# Fitting a minibinder to a Spy/CpxP family chaperone

How can a small helical protein grip a surface that mixes greasy methionines and aromatic rings with charged arginines and a glycine-rich loop? It must cover nonpolar patches without stranding polar groups. That is the problem posed by this Spy/CpxP family protein refolding chaperone from an unclassified Cupriavidus.

Target sequence: MGPDMMGGGMGPGMMGGYGEGHGMGMGAQHWARIPGMNLSDEQRAKINRIADDTRKAHCTTVGAMMDQQARLRDLYGAQKPDEAAIDDTYKTIGKLRSQMYDSTVDAHKRMEAVLTKEQQDVLHRYWR

Starting binder, 63 residues in three helices: SKREIAEELIKQSIEEAKKKGDPERLKIAKGYRFIVDSSEGMSEEARERIYDAAIFYFTFIPP

Folding the sequences together gives this model.
């Protein structure tokens, strides 16, 4: 527990993990808190727009994932196993997981592209 | 660990969504709960991708 309370970057640049209260949906403010970032209002708006777009896409993808969860429960609850349908359901779940990962990678790349080179250097030193 | 951080963020997100009565946020957080739970038999690479996605989402994406 204690070490995790200090929070920190959790991966190769994709993880902007920062201090306590991580990940409660701060958008551009998550980076703006880093000393030296000096985000402009225009940069904040661009980053927040990317975040809004990502939220919308994620809601759709998660909805599809929940449908697959329900289908899997129904298939396992059936008297006769339908192995082909179960396999198809797992394949679809795998595709949806990949879509979610690809979406987050794309969002992160687009957000970093809003930053100047100097800001990118600040970000990467802060959360190596 | 990434797993521990993702687990905590998912848990916090569920609790906050219930507290605020935000059904869309609750749906997404429960979706990530399901994805993490269903990943137990997967490779470490695949599980790491799931954790990365959850951490990014709940860190950067507002409800």
């Amino acid at each position: 527990m204690g070490p995790d309370m200090m929070g920190g970057g959790m991966g190769p640049g994709m993880m902007g993990g920062y201090g306590e209260g991580h990940g409660m949906g701060m958008g551009a403010q998550h980076w703006a808190r880093i000393p030296g970032m000096n985000l402009s209002d225009e940069q904040r708006a661009k980053i927040n727009r990317i975040a809004d777009d990502t939220r919308k896409a994620h809601c759709t993808t998660v909805g599809a994932m929940m449908d697959q969860q329900a289908r899997l429960r129904d298939l396992y609850g059936a008297q006769k196993p339908d192995e082909a349908a179960i396999d198809d359901t797992y394949k679809t779940i795998g595709k949806l997981r990949s879509q979610m990962y690809d979406s987050t990678v794309d969002a992160h790349k687009r957000m970093e592209a809003v930053l100047t080179k100097e800001q990118q250097d600040v970000l990467h030193r802060y959360w190596r | 660990s990434k797993r521990e951080i993702a687990e905590e963020l998912i848990k916090q997100s569920i609790e906050e969504a219930k507290k605020k009565g935000d059904p869309e946020r609750l749906k997404i957080a429960k979706g990530y709960r399901f994805i993490v739970d269903s990943s137990e038999g997967m490779s470490e690479e695949a599980r790491e991708r799931i954790y990365d996605a959850a951490i990014f989402y709940f860190t950067f994406i507002p409800p």

All structures and binding outcomes here are computed, not measured. Each candidate carries mutations in the binder and is compared with the template, the best design so far.

## 1. S13F and I35T

Q: Would S13F with I35T be preferred over the template?

A: No, the template is predicted to bind better. Binder S13, in helix 1, only grazes target M24, while I35, in helix 2, rests against target M65, R97 and M100. The candidate cannot be placed reliably. Polar threonine may suit that greasy patch poorly, but either mutation could be responsible.

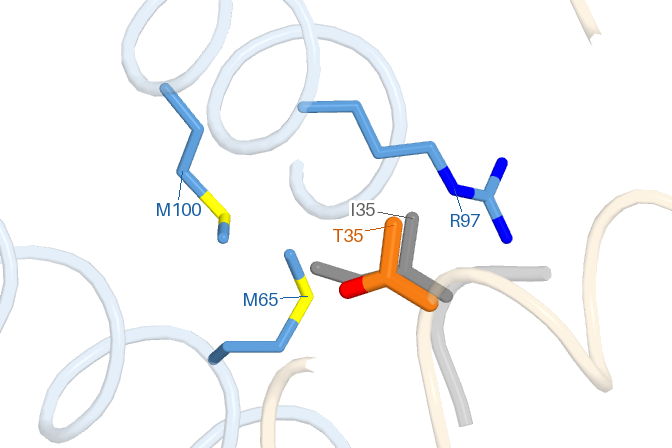
I35T near target M65, R97 and M100, with the old side chain gray, the new one orange and target residues blue. Throughout, dashed lines are the polar contacts of just the one model drawn; only those that persist from model to model count as bonds in the text.

## 2. R49K

Q: Does R49K weaken or strengthen the association?

A: It weakens it in the prediction. This helix 3 residue still touches target Y101, but the binder shifts and its Y32 stops nestling against target H58. Arginine's flat guanidinium may suit the tyrosine ring better than lysine's amine does.

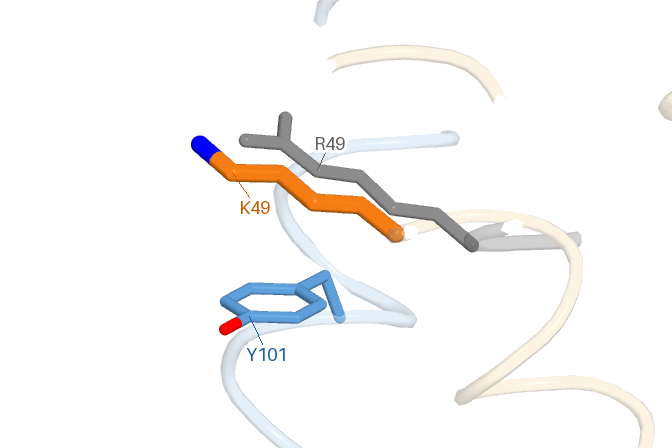
R49K beside target Y101.

## 3. S1K

Q: Does S1K outperform the template at binding?

A: No, it is predicted to underperform. Neither residue at the binder's N-terminus touches the target consistently, so contacts do not explain the loss.

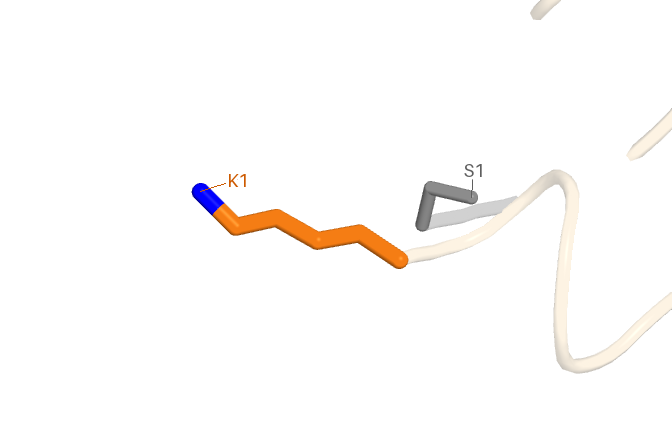
S1K, with no target residue close enough to draw.

## 4. F58A

Q: Is F58A predicted to bind more strongly?

A: No, it appears to bind far more weakly. Binder F58, in helix 3, forms a main-chain hydrogen bond with target G25, and the candidate has no dependable placement. Alanine could make the same bond, so the ring may be needed to hold this segment in shape.

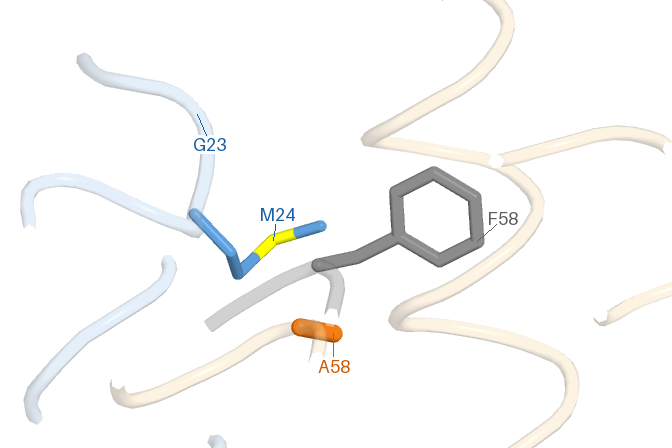
F58A near target G23 and M24.

## 5. L9N and I35V

Q: Would L9N with I35V help or hurt the interaction?

A: The pair is predicted to hurt. Position 9, in helix 1, has no lasting target contact either way. Binder V35 keeps target M65 and R97 but loses M100, the binder shifts, and its K27 reaches target C59. This candidate cannot separate the two mutations' effects.

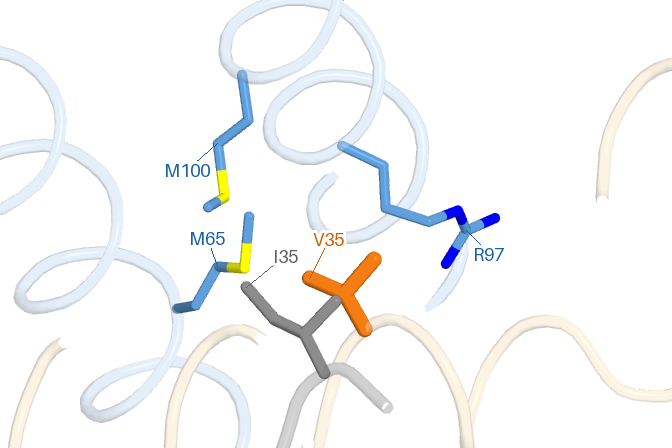
I35V near target M65, R97 and M100.

## 6. I35V

Q: Would I35V alone be preferred over the template?

A: Yes, it is predicted to bind far better and becomes the template. Valine touches the same target M65, R97 and M100, so the contacts do not explain the gain; a smaller nonpolar side chain may simply fit more comfortably. The previous loss now points to L9N, which may disturb the binder's fold.

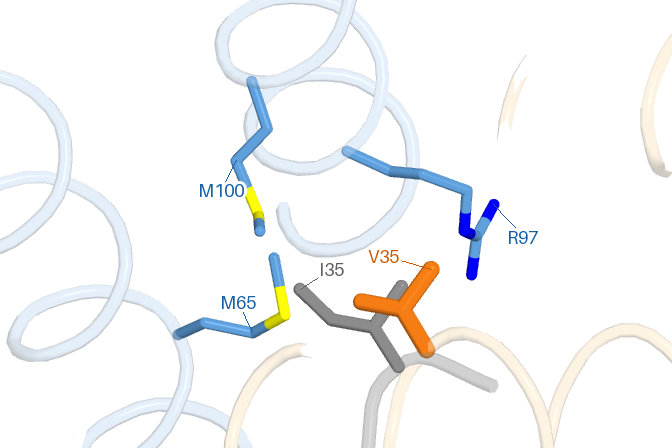
I35V alone, facing target M65, R97 and M100.

## 7. F34S and M42Q

Q: Does F34S with M42Q weaken or strengthen the association?

A: The pair greatly weakens predicted binding. In helix 2, binder F34 covers target M65, Q69 and I93, whereas serine offers only a hydrogen bond to target R97. Loop residue 42 loses its contact with R97, and binder V35 leaves target M65. The new hydrogen bonds, including binder Y32 to target T104, apparently cannot replace the lost nonpolar cover.

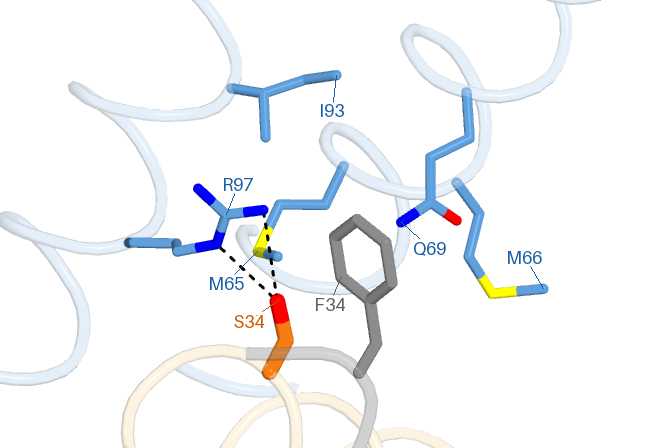
F34S among target M65, M66, Q69, I93 and R97.

## 8. F34M and A46E

Q: Does F34M with A46E outperform the template?

A: Yes, it is predicted to outperform, and both mutations carry forward. Binder M34 keeps target M65 and Q69, though not I93. In helix 3, where alanine had no steady contact, E46 forms a salt bridge with target R97 and touches Y101. Charge pairing and a flexible nonpolar side chain are both plausible contributors.

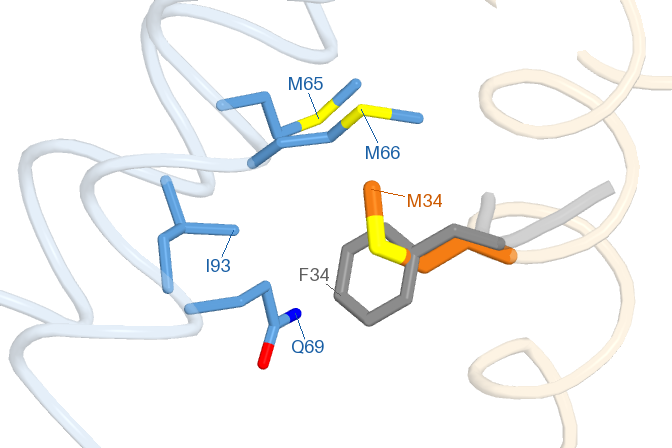
F34M near target M65, M66, Q69 and I93.

## 9. E46R and A53R

Q: Is E46R with A53R predicted to bind more strongly?

A: No, it appears much weaker, and no reliable complex emerges. E46R puts a positive charge where the binder paired with target R97. A53R adds bulk in helix 3, where alanine sat against target Y101 and T104. Repulsion, crowding or both may be responsible.

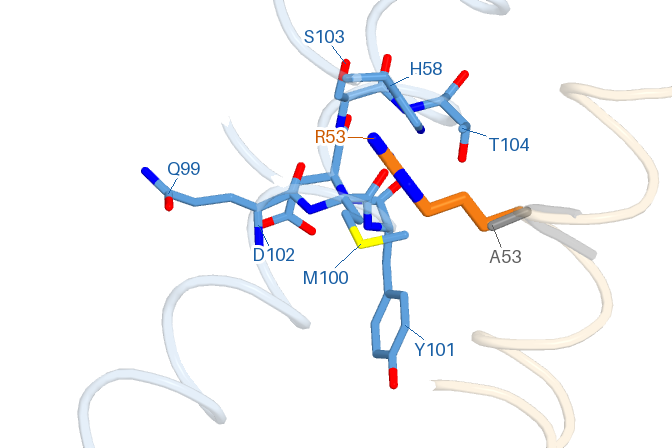
A53R, laid onto the earlier design's pose, near target H58, M100, Y101 and T104.

## 10. I28L and M42I

Q: Would I28L with M42I help or hurt?

A: The pair is predicted to hurt badly. In helix 2, leucine keeps target C59 but trades H58 for V62, while binder I42 loses the contact methionine made with target R97. Both remain nonpolar, suggesting that shape or reach matters at one or both positions.

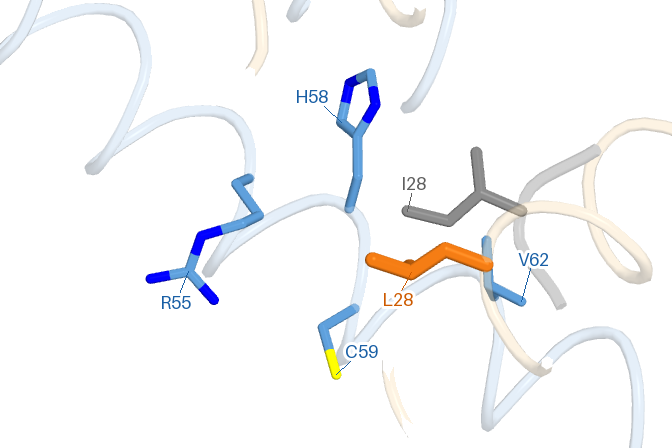
I28L near target R55, H58, C59 and V62.

## 11. I50P and A53R

Q: Would I50P with A53R be preferred over the template?

A: No, the template is predicted to bind far better. Binder I50 and A53 both meet target Y101, and the candidate finds no convincing position. Proline may break helix 3, and arginine may crowd the interface, though neither is tested alone.

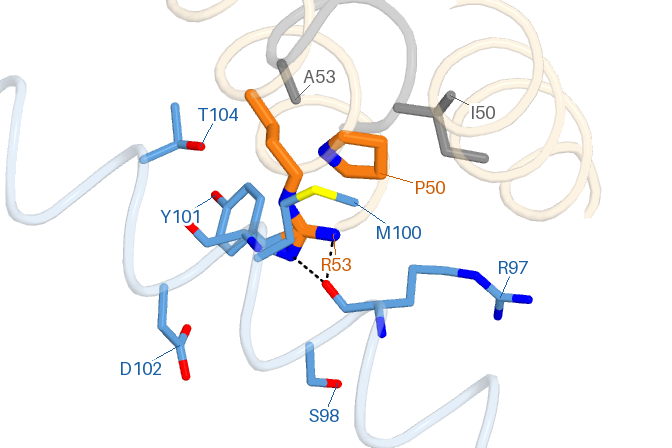
A53R and I50P near target R97, M100, Y101 and T104.

## 12. A53S and P62S

Q: Does A53S with P62S weaken or strengthen the association?

A: The pair strengthens predicted binding and makes the new template. Binder S53 keeps target Y101 but loses T104. In the binder's tail, S62 exchanges proline's contacts with target G25 and G27 for a main-chain hydrogen bond with target A28. Binder K27 also bonds to the backbone of target C59. Serine's backbone NH, which proline lacks, may help, but neither mutation is isolated.

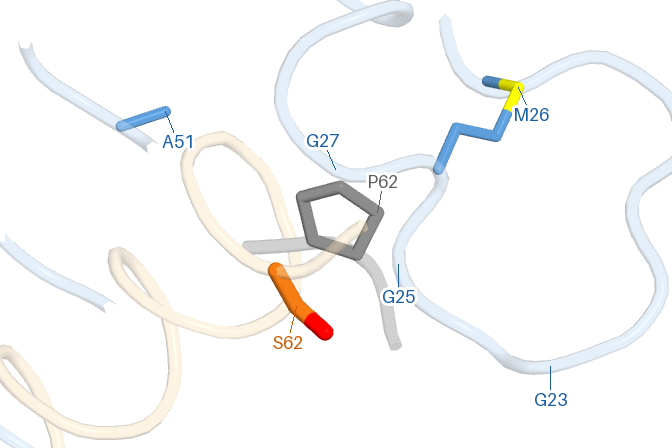
P62S near target G25, M26, G27 and A51.

## 13. L9V and F60H

Q: Does L9V with F60H outperform the template?

A: No, it is predicted to underperform. Binder position 9 merely brushes target M24 either way. In helix 3, F60 lies among target H30, W31, I34 and W127. Histidine hydrogen-bonds to W127 but loses I34 and the backbone bonds to target A28 and W31, and the binder shifts. Histidine may be too polar here, or losing leucine may again be costly.

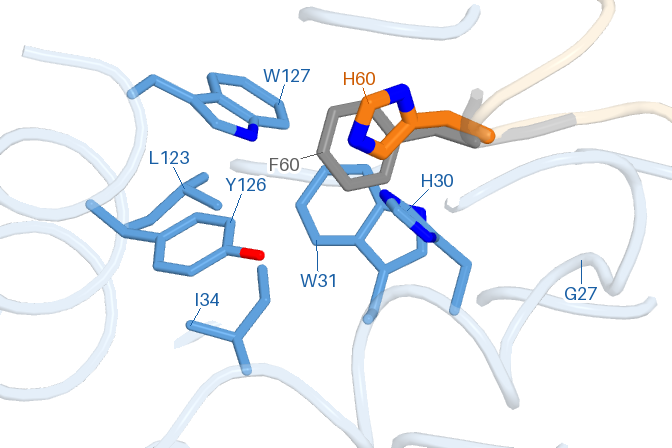
F60H among target H30, W31, I34 and W127.

## 14. K2A and F60Y

Q: Is K2A with F60Y predicted to bind more strongly?

A: No, it appears comparable, so the template stays. Binder K2, in helix 1, has no stable contact, and alanine only skims target D4. Binder Y60 keeps target H30 and W31 but loses I34, W127 and both backbone bonds, suggesting that those bonds are dispensable.

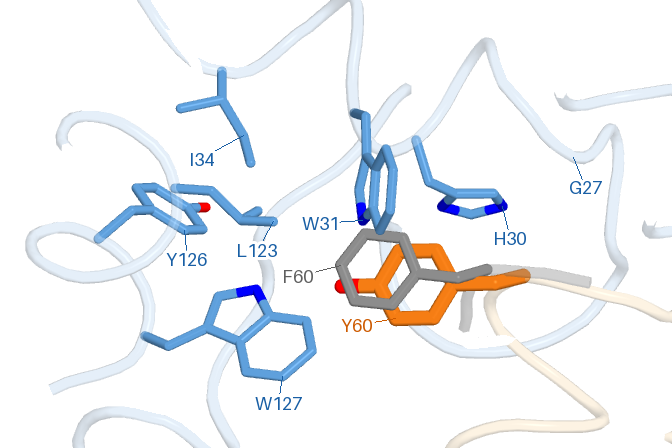
F60Y among target H30, W31, I34 and W127.

## 15. I28S

Q: Would I28S help or hurt the interaction?

A: It is predicted to hurt severely. Binder I28 fits against target R55, H58 and C59, whereas serine scarcely reaches H58. Binder K27 also loses its bond to target C59. Isoleucine probably fills a space that small, polar serine leaves open.

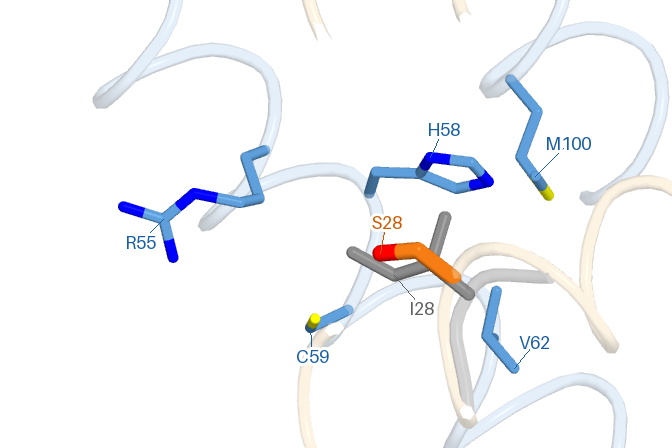
I28S near target R55, H58 and C59.

## 16. F56L and F60I

Q: Would F56L with F60I be preferred over the template?

A: No, neither is predicted to bind better, and the template stays. In helix 3, L56 keeps target T104 and H108 but loses W31 and M111. Binder I60 touches target M14, W31 and W127, without the backbone bonds. Nonpolar bulk seems able to stand in for both rings.

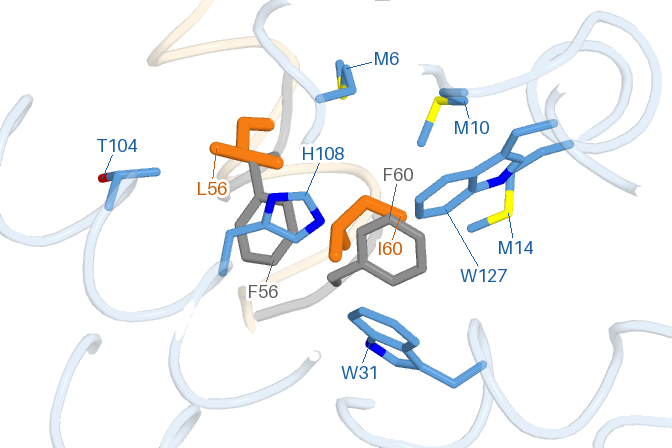
F60I and F56L near target M14, W31, T104, H108 and W127.

## What this target wants

The best design is candidate 12, carrying F34M, I35V, A46E, A53S and P62S. It is predicted to bind far better than the start, with a confidently modelled interface.

Final binder: SKREIAEELIKQSIEEAKKKGDPERLKIAKGYRMVVDSSEGMSEEERERIYDSAIFYFTFISP

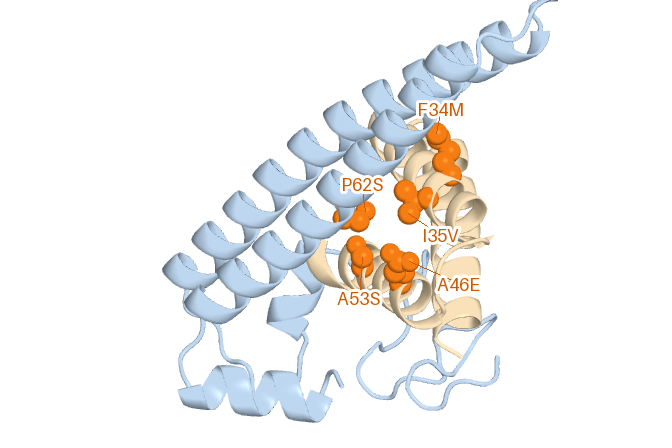
The final complex, with the target pale blue, the binder pale orange and side chains that differ from the start as orange spheres.

In binder helix 2, the predictions favor well-fitted nonpolar side chains: isoleucine at 28 against target R55, H58 and C59, methionine at 34 against M65, M66 and Q69, and valine at 35 against M65 and R97. Binder E24 pairs with target R55, Y32 bonds to target H58 and T104, and loop residue M42 leans on target R97.

In helix 3, they favor arginine at 49 and a small residue at 53 beside target Y101, phenylalanine at 58, and large, mostly nonpolar side chains at 56 and 60 near target W31. E46 and S62 each arrive in a favorable pair, although E46's salt bridge is not among the final contacts.

The predictions argue against shrinking binder residues 28 or 58, lysine at 1 or 49, and asparagine at 9. With less certainty, since the mutations come in pairs, they also disfavor serine at 34, replacing M42, arginine at 46 or 53, proline at 50 and histidine at 60.